# Shaping a nanobody around an aspartate on an OmdA domain

An aspartate sits near the start of a helix on the target, an OmdA domain containing protein from Actinomycetes, and the starting nanobody gathers its CDR2 and CDR3 loops around it. All the structures and binding outcomes described here come from computation, and none has been measured.

Target sequence: MNPLVFADADAFAAWLDEHHTQEEAIWLKIAKKGSPHRTLSNMDAVEVGLCYGWISSHRKPLDQDFFLQRYSRRRPRSPWSQVNKDLVAKLTADGRMRPPGQAEVDAAQADGRWT

Starting nanobody: EVQLVESGGGLVQPGGSLRLSCAASGFNISTRAMAWFRQAPGKEREGVSGIRGFTLKTYYADSVKGRFTISSDNAKNTVYLQMNSLRPEDTAVYYCARGRSSGVTGLPPEDFDYWGKGTLVTVSS

Here is the predicted structure of the unmutated complex.
């Protein structure tokens, strides 16, 4: 396992823009709340992932300061939580949605998973 | 090919306003920090304002805070600089620049990998 560390949401977004179709999954090393270290937060990673059709899944402990969080491309038929639907609305209003993320939203709307 | 094309410069009286545009092509502005720099005759190029691609967080040089506003339009792939309350010392060639990364603090010129040709702003009575 070779986890990636991003300083912030902008760094993760740039990485996904280049790699979202080339990779199926990665592990993020994320600083825990209260850690003296600063990394991309999981909340920000969720937002960035939605823009590129990626979602969080398994989480693993690492040590007292960090945890590992898996991010991967959405699979067909992935369910949509209300939290993620709300985030999509926010991201869309802000002009931050990207074509791959919009494609996943459109698919869910078309096959009834959205409502 | 990456291109940055500035427009909107011109002659304006002190206290006036101008809006600069930077039309980008060859990449999506949402993936990079974007910035405006300026260079007056006989001076070094200095950072004016920047905007981060995803978070849209903004930065302003102290000399322009409260007067200038940077913004972006991802649909048009364009960055703007609204310049209000212009002063003679704002006279310069204004350059649009693309960051080497998504986040840049303090706008050091070495962190930018592509530059436009610039647009002249002259503030004079």

That aspartate is target D10, and binder residues R52, G53, F54, T55 and S102 all touch it. Nearby, the binder's CDR1 meets target D17 and R98, while its framework residue N74 hydrogen-bonds to the backbone of target G95. Each trial makes one edit to the reference, meaning the best nanobody so far.

## CDR1 and the target's helix

What happens when T31H puts a histidine in CDR1? Predicted binding is about the same, and the reference keeps threonine. T31 rests against target D17, and histidine adds a hydrogen bond to that contact. Meanwhile, binder S30 loses its hydrogen bond to target R98, so the gain and loss may cancel.

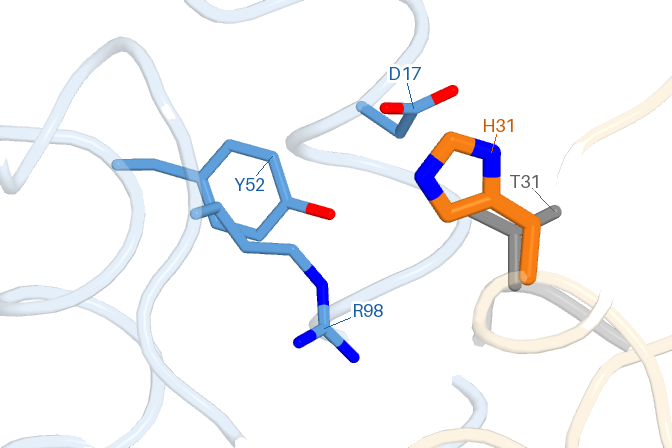
T31H beside target D17, Y52 and R98, with the old side chain in gray, the new one in orange and target residues in blue. Dashes in these pictures mark polar contacts in a single prediction; the text counts only contacts that most of the models share.

## The large side chains of CDR2

How does F54L, which trades an aromatic ring for leucine, fare? It is predicted to bind far worse and is dropped. F54 nestles among target A9, D10, A13, V48, C51 and R96, with its backbone hydrogen-bonded to D10. The leucine variant cannot be placed reliably on the target, which suggests that a smaller, branched hydrophobe cannot stand in for the broad, flat ring.

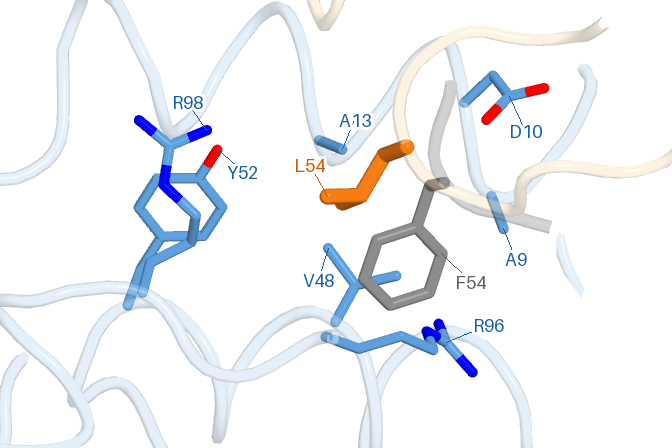
F54L with target A9, D10, A13, V48, Y52, R96 and R98.

What about F54Y, which adds a hydroxyl to the ring? The edit is predicted to be tolerated, with no clear gain, so F54 stays. Tyrosine keeps the same neighbors and backbone bond, and also hydrogen-bonds to target R96. Taken with the leucine result, this points to the ring as the useful feature.

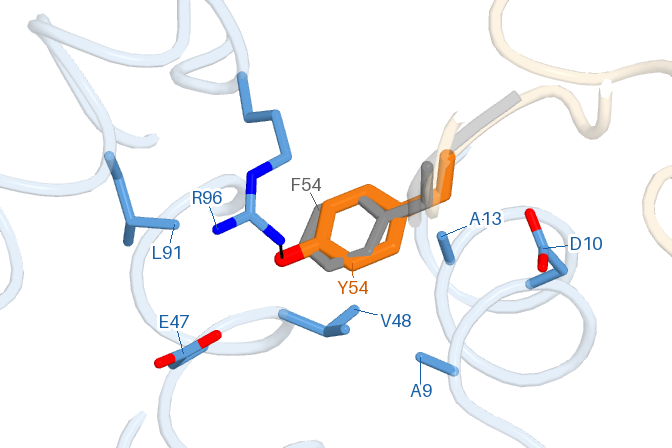
F54Y among target A9, D10, A13, E47, V48, L91 and R96.

What does R52N do by making a long, charged side chain short and neutral? The variant is expected to be a much weaker binder and is set aside. R52 forms a salt bridge with target D8 and lies against target D10, whereas the asparagine variant has no dependable binding geometry. This acidic patch may need the reach, the positive charge or both.

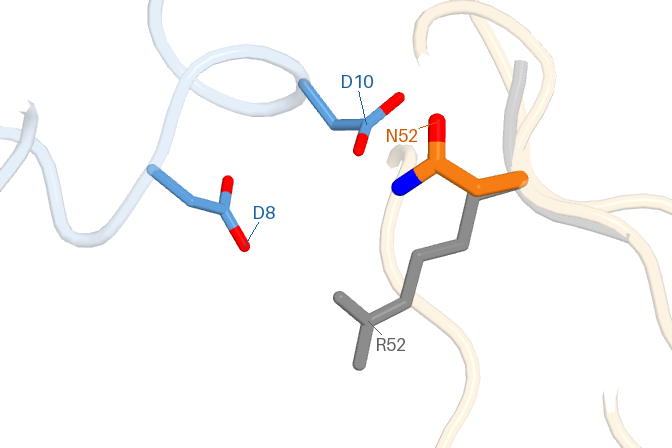
R52N near target D8 and D10, with the variant laid onto the earlier design's pose.

## CDR3 along the helix

Does removing a hydroxyl from CDR3 with S102A change anything? The variant scores level with the reference, which stands. Serine's hydrogen bond to the backbone of target D10 disappears, but alanine still leans on that residue. The bond apparently contributes little, perhaps because water can satisfy the same groups.

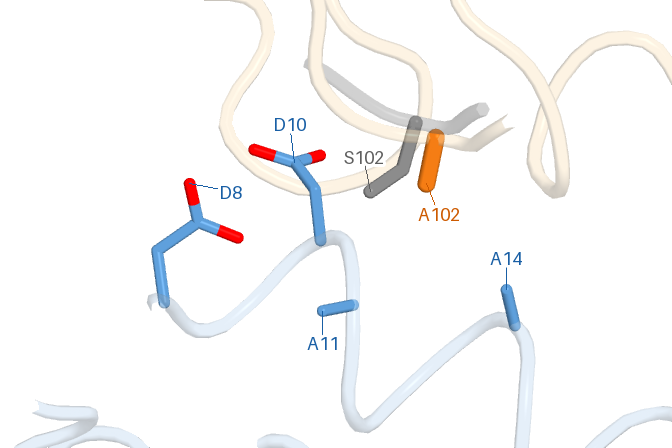
S102A beside target D8, D10, A11 and A14.

And if S102I puts a branched hydrophobe there? This design is predicted to bind better and becomes the reference. Isoleucine gives up serine's contacts with target D10 and settles on target A13 and A14, whose methyl groups offer a low, nonpolar surface. Covering it plausibly outweighs the losses in CDR1, where S30 gives up its side-chain hydrogen bond to target R98 and T31 leaves target D17.

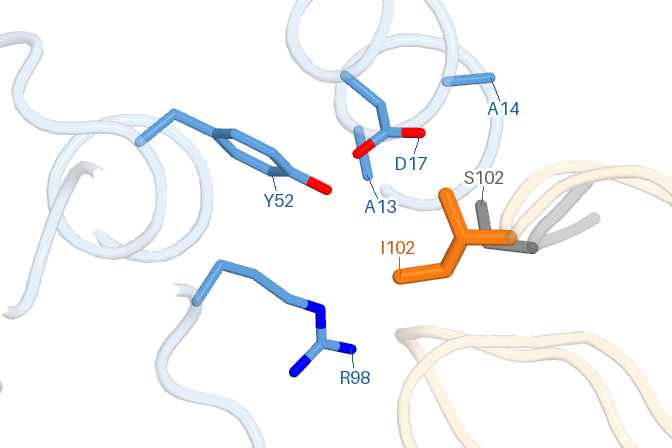
S102I with target A13, A14, D17, Y52 and R98, the old binder laid onto the new pose.

## Across the three loops

What follows when S30D brings a negative charge to CDR1? Predicted binding is far weaker, so serine remains. In the reference, the backbone of S30 hydrogen-bonds to target R98. An aspartate might seem a natural partner for that arginine, but the variant finds no convincing placement. One possibility is that its carboxylate sits badly near the backbone carbonyls of the target's loop.

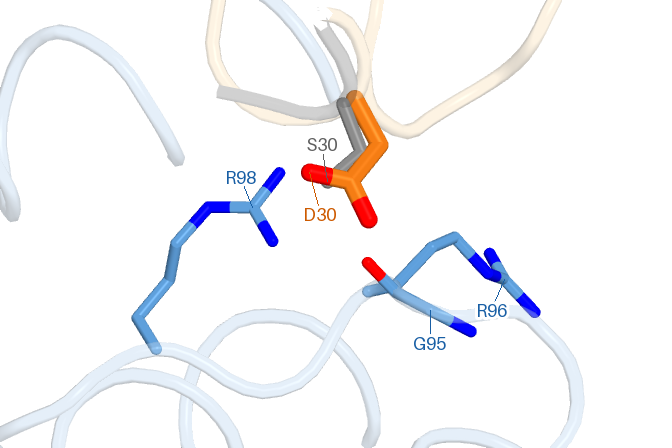
S30D near target G95, R96 and R98, with the variant superimposed on the earlier design's pose.

How does I102L, which moves the side chain's branch point, compare? It scores below the reference, and isoleucine is retained. Leucine still covers target A13 and A14 and also reaches target D10, which gains a salt bridge with binder R52. These added contacts do not explain the decline, though isoleucine's shape may simply fit the helix better.

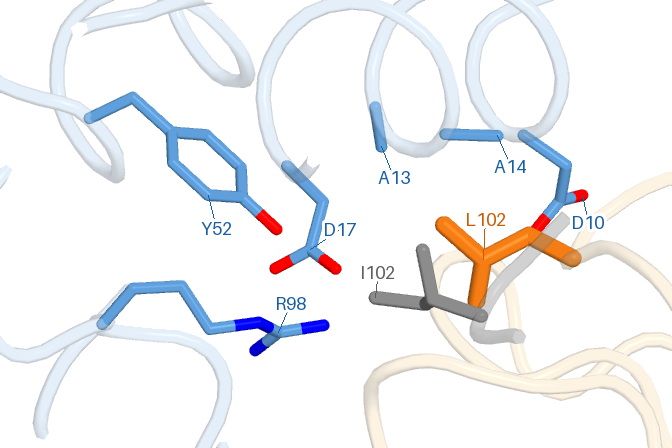
I102L with target D10, A13, A14, D17, Y52 and R98.

What does F54L do now that I102 is in place? Once more it is predicted to be severely damaging, and F54 is kept. Here the ring lies against target A9, D10, A13, V48 and C51, and with leucine the arrangement of the complex becomes uncertain. The new CDR3 packing does not appear to make the ring dispensable.

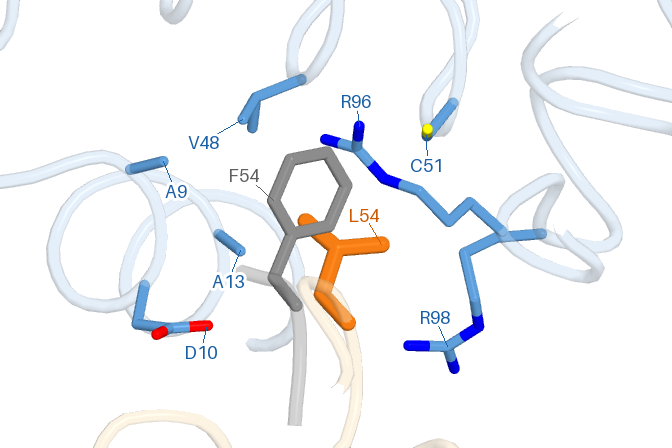
F54L alongside target A9, D10, A13, V48, C51, R96 and R98.

## Small residues in CDR2 and CDR1

What comes of trimming a methyl group with T55S? The result is expected to be a stronger binder and takes over as the reference. Like threonine, serine hydrogen-bonds to target D10 through its backbone and its hydroxyl, but it no longer presses against the aspartate. The hydroxyl seems to be the useful part, and it may align more easily without the methyl.

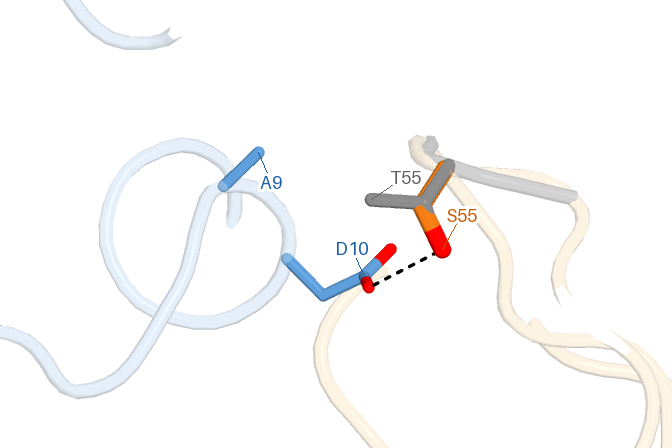
T55S next to target A9 and D10.

What if G53D gives the CDR2 glycine a side chain? The variant scores far below the reference and is discarded. G53 only grazes target D10, and no trustworthy complex emerges with aspartate in its place. Repulsion between the carboxylates is a plausible cause, as are crowding and the loss of a backbone shape that glycine adopts easily.

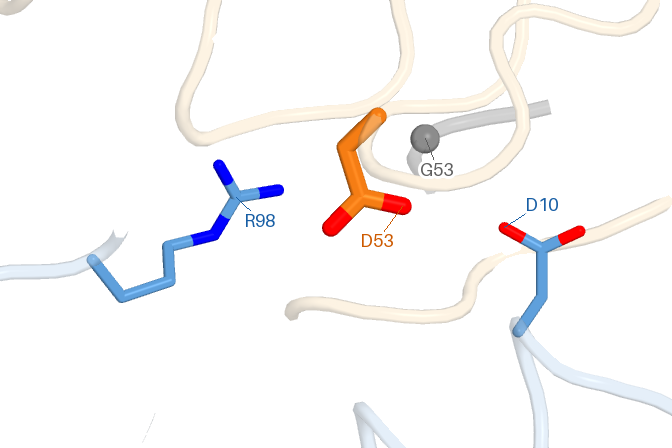
G53D near target D10 and R98, with the variant overlaid on the earlier design's pose.

Does N28T, an exchange of polar residues in CDR1, make a difference? Predicted binding is essentially unchanged, and the edit is not carried forward. Neither asparagine nor threonine holds a lasting contact with the target, so there is probably little to gain or lose.

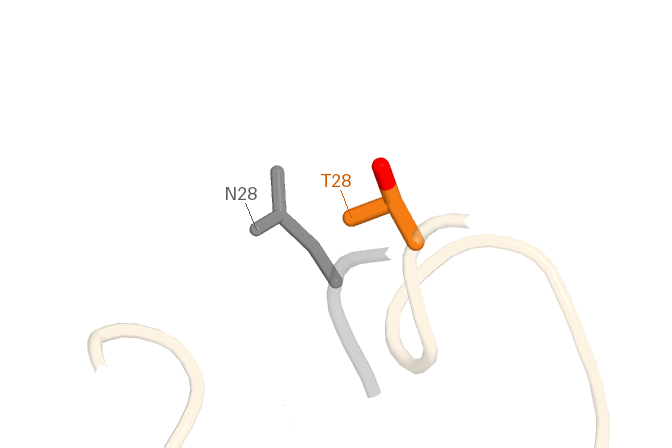
N28T, with no target residue close enough to be drawn.

How does the design respond to S55H, back in CDR2? It is predicted to bind much worse, so S55 stays. Serine's backbone and hydroxyl engage target D10, while the histidine variant cannot be positioned with any certainty. Histidine can donate hydrogen bonds too, but its ring is probably too bulky for a spot where serine is favored even over threonine.

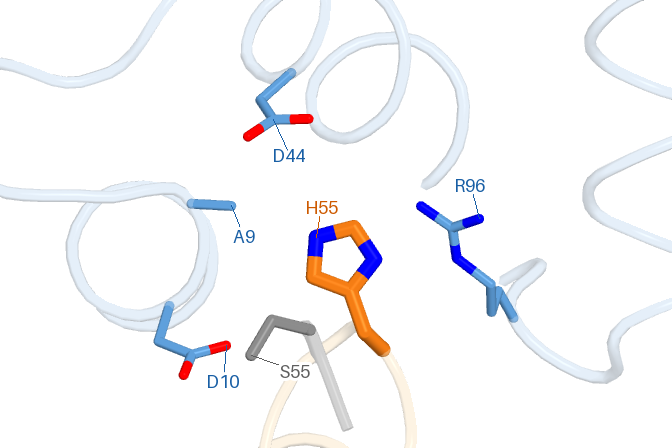
S55H with target A9, D10, D44 and R96.

## The rim of the interface

What does a long, positive side chain do in CDR1, as in T31R? The variant is expected to be a weaker binder, and the reference stands. By now T31 rests on target R98, and arginine instead forms a salt bridge with target D17. An exposed ion pair may not repay the cost of ordering a flexible side chain, especially near the like charge of target R98.

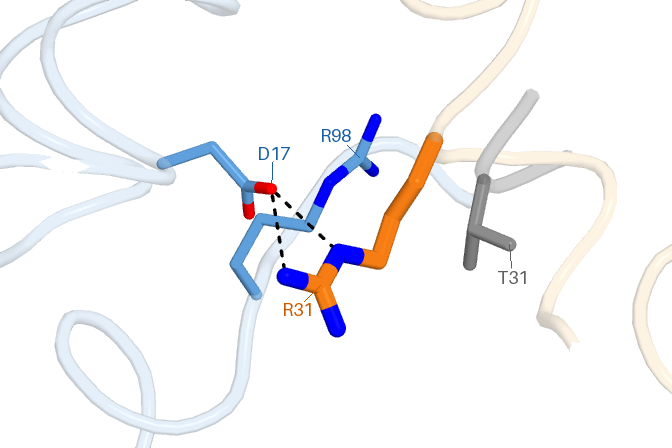
T31R with target D17 and R98.

How does G103S in CDR3 turn out? Predicted binding is weaker, so glycine is kept. G103 brushes target D10 and A14, and serine retains only the faint contact with D10. So small a change hardly explains the result, although glycine's flexibility might help the loop seat its neighbor I102.

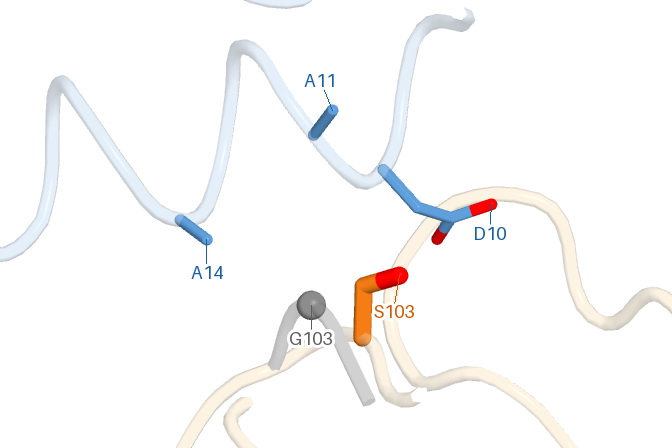
G103S beside target D10, A11 and A14.

And what of T31S, which shrinks the CDR1 threonine? The edit is predicted to be advantageous and joins the reference. Threonine sits against target R98, whereas serine only skims it. No new contact at this position accounts for the gain. Since histidine made no difference and arginine fared worse, a small side chain may just leave the loop more room to settle.

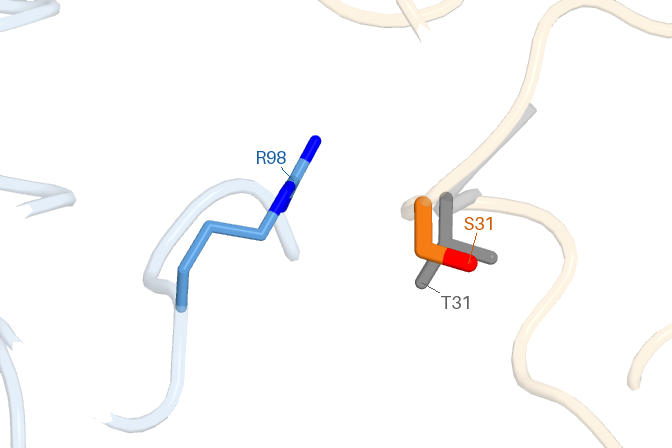
T31S next to target R98.

## CDR2 at the acidic patch

What happens when R52K swaps one positive side chain for another? It is predicted to bind about equally well, and the reference keeps arginine. Lysine still lies against target D10 but lacks the salt bridge to target D8. That particular bridge therefore looks optional, and the earlier asparagine result more likely reflects lost length or charge.

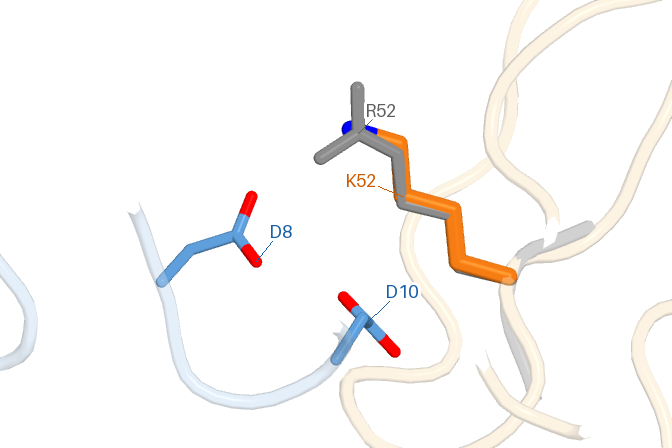
R52K beside target D8 and D10.

## The whole interface

The best design overall carries T31S, T55S and S102I. It is predicted to bind far better than the starting nanobody, though confidence in its modelled interface is only moderate.

Final nanobody: EVQLVESGGGLVQPGGSLRLSCAASGFNISSRAMAWFRQAPGKEREGVSGIRGFSLKTYYADSVKGRFTISSDNAKNTVYLQMNSLRPEDTAVYYCARGRSIGVTGLPPEDFDYWGKGTLVTVSS

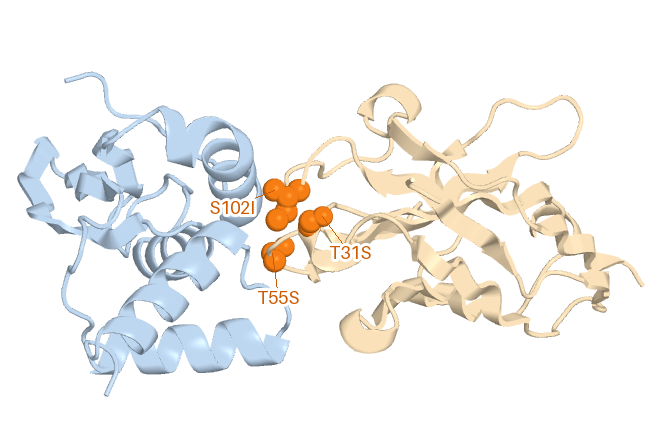
The final complex, with the target in pale blue, the binder in pale orange and the side chains changed by T31S, T55S and S102I as orange spheres.

## What this target wants

The predictions favor a binder whose CDR2 holds target D10 and fills the largely nonpolar patch beside it. Binder position 54 calls for an aromatic ring, either phenylalanine or tyrosine. In the final model, F54 touches target A9, D10, A13, E47, V48 and C51. Position 55 does best with serine, whose small hydroxyl side chain bonds to target D10, and position 52 suits a long, positive arginine or lysine.

In CDR3, the predictions favor isoleucine at 102, covering target A13 and A14. At the rim they favor small polar residues: binder S31 stays almost clear of target R98, while S30 hydrogen-bonds to that arginine and to the backbone of target G95. Framework N74 bonds to the backbone of target D94, but no trial tests its importance.

The largest predicted losses come from leucine at binder position 54, asparagine at 52, histidine at 55 and aspartate at 30 or 53. Arginine at 31, leucine in place of I102 and serine in place of G103 are also best avoided. Extra hydrogen bonds and salt bridges bring no predicted gain in these trials, so the size and shape of a side chain look like the better guide on this surface.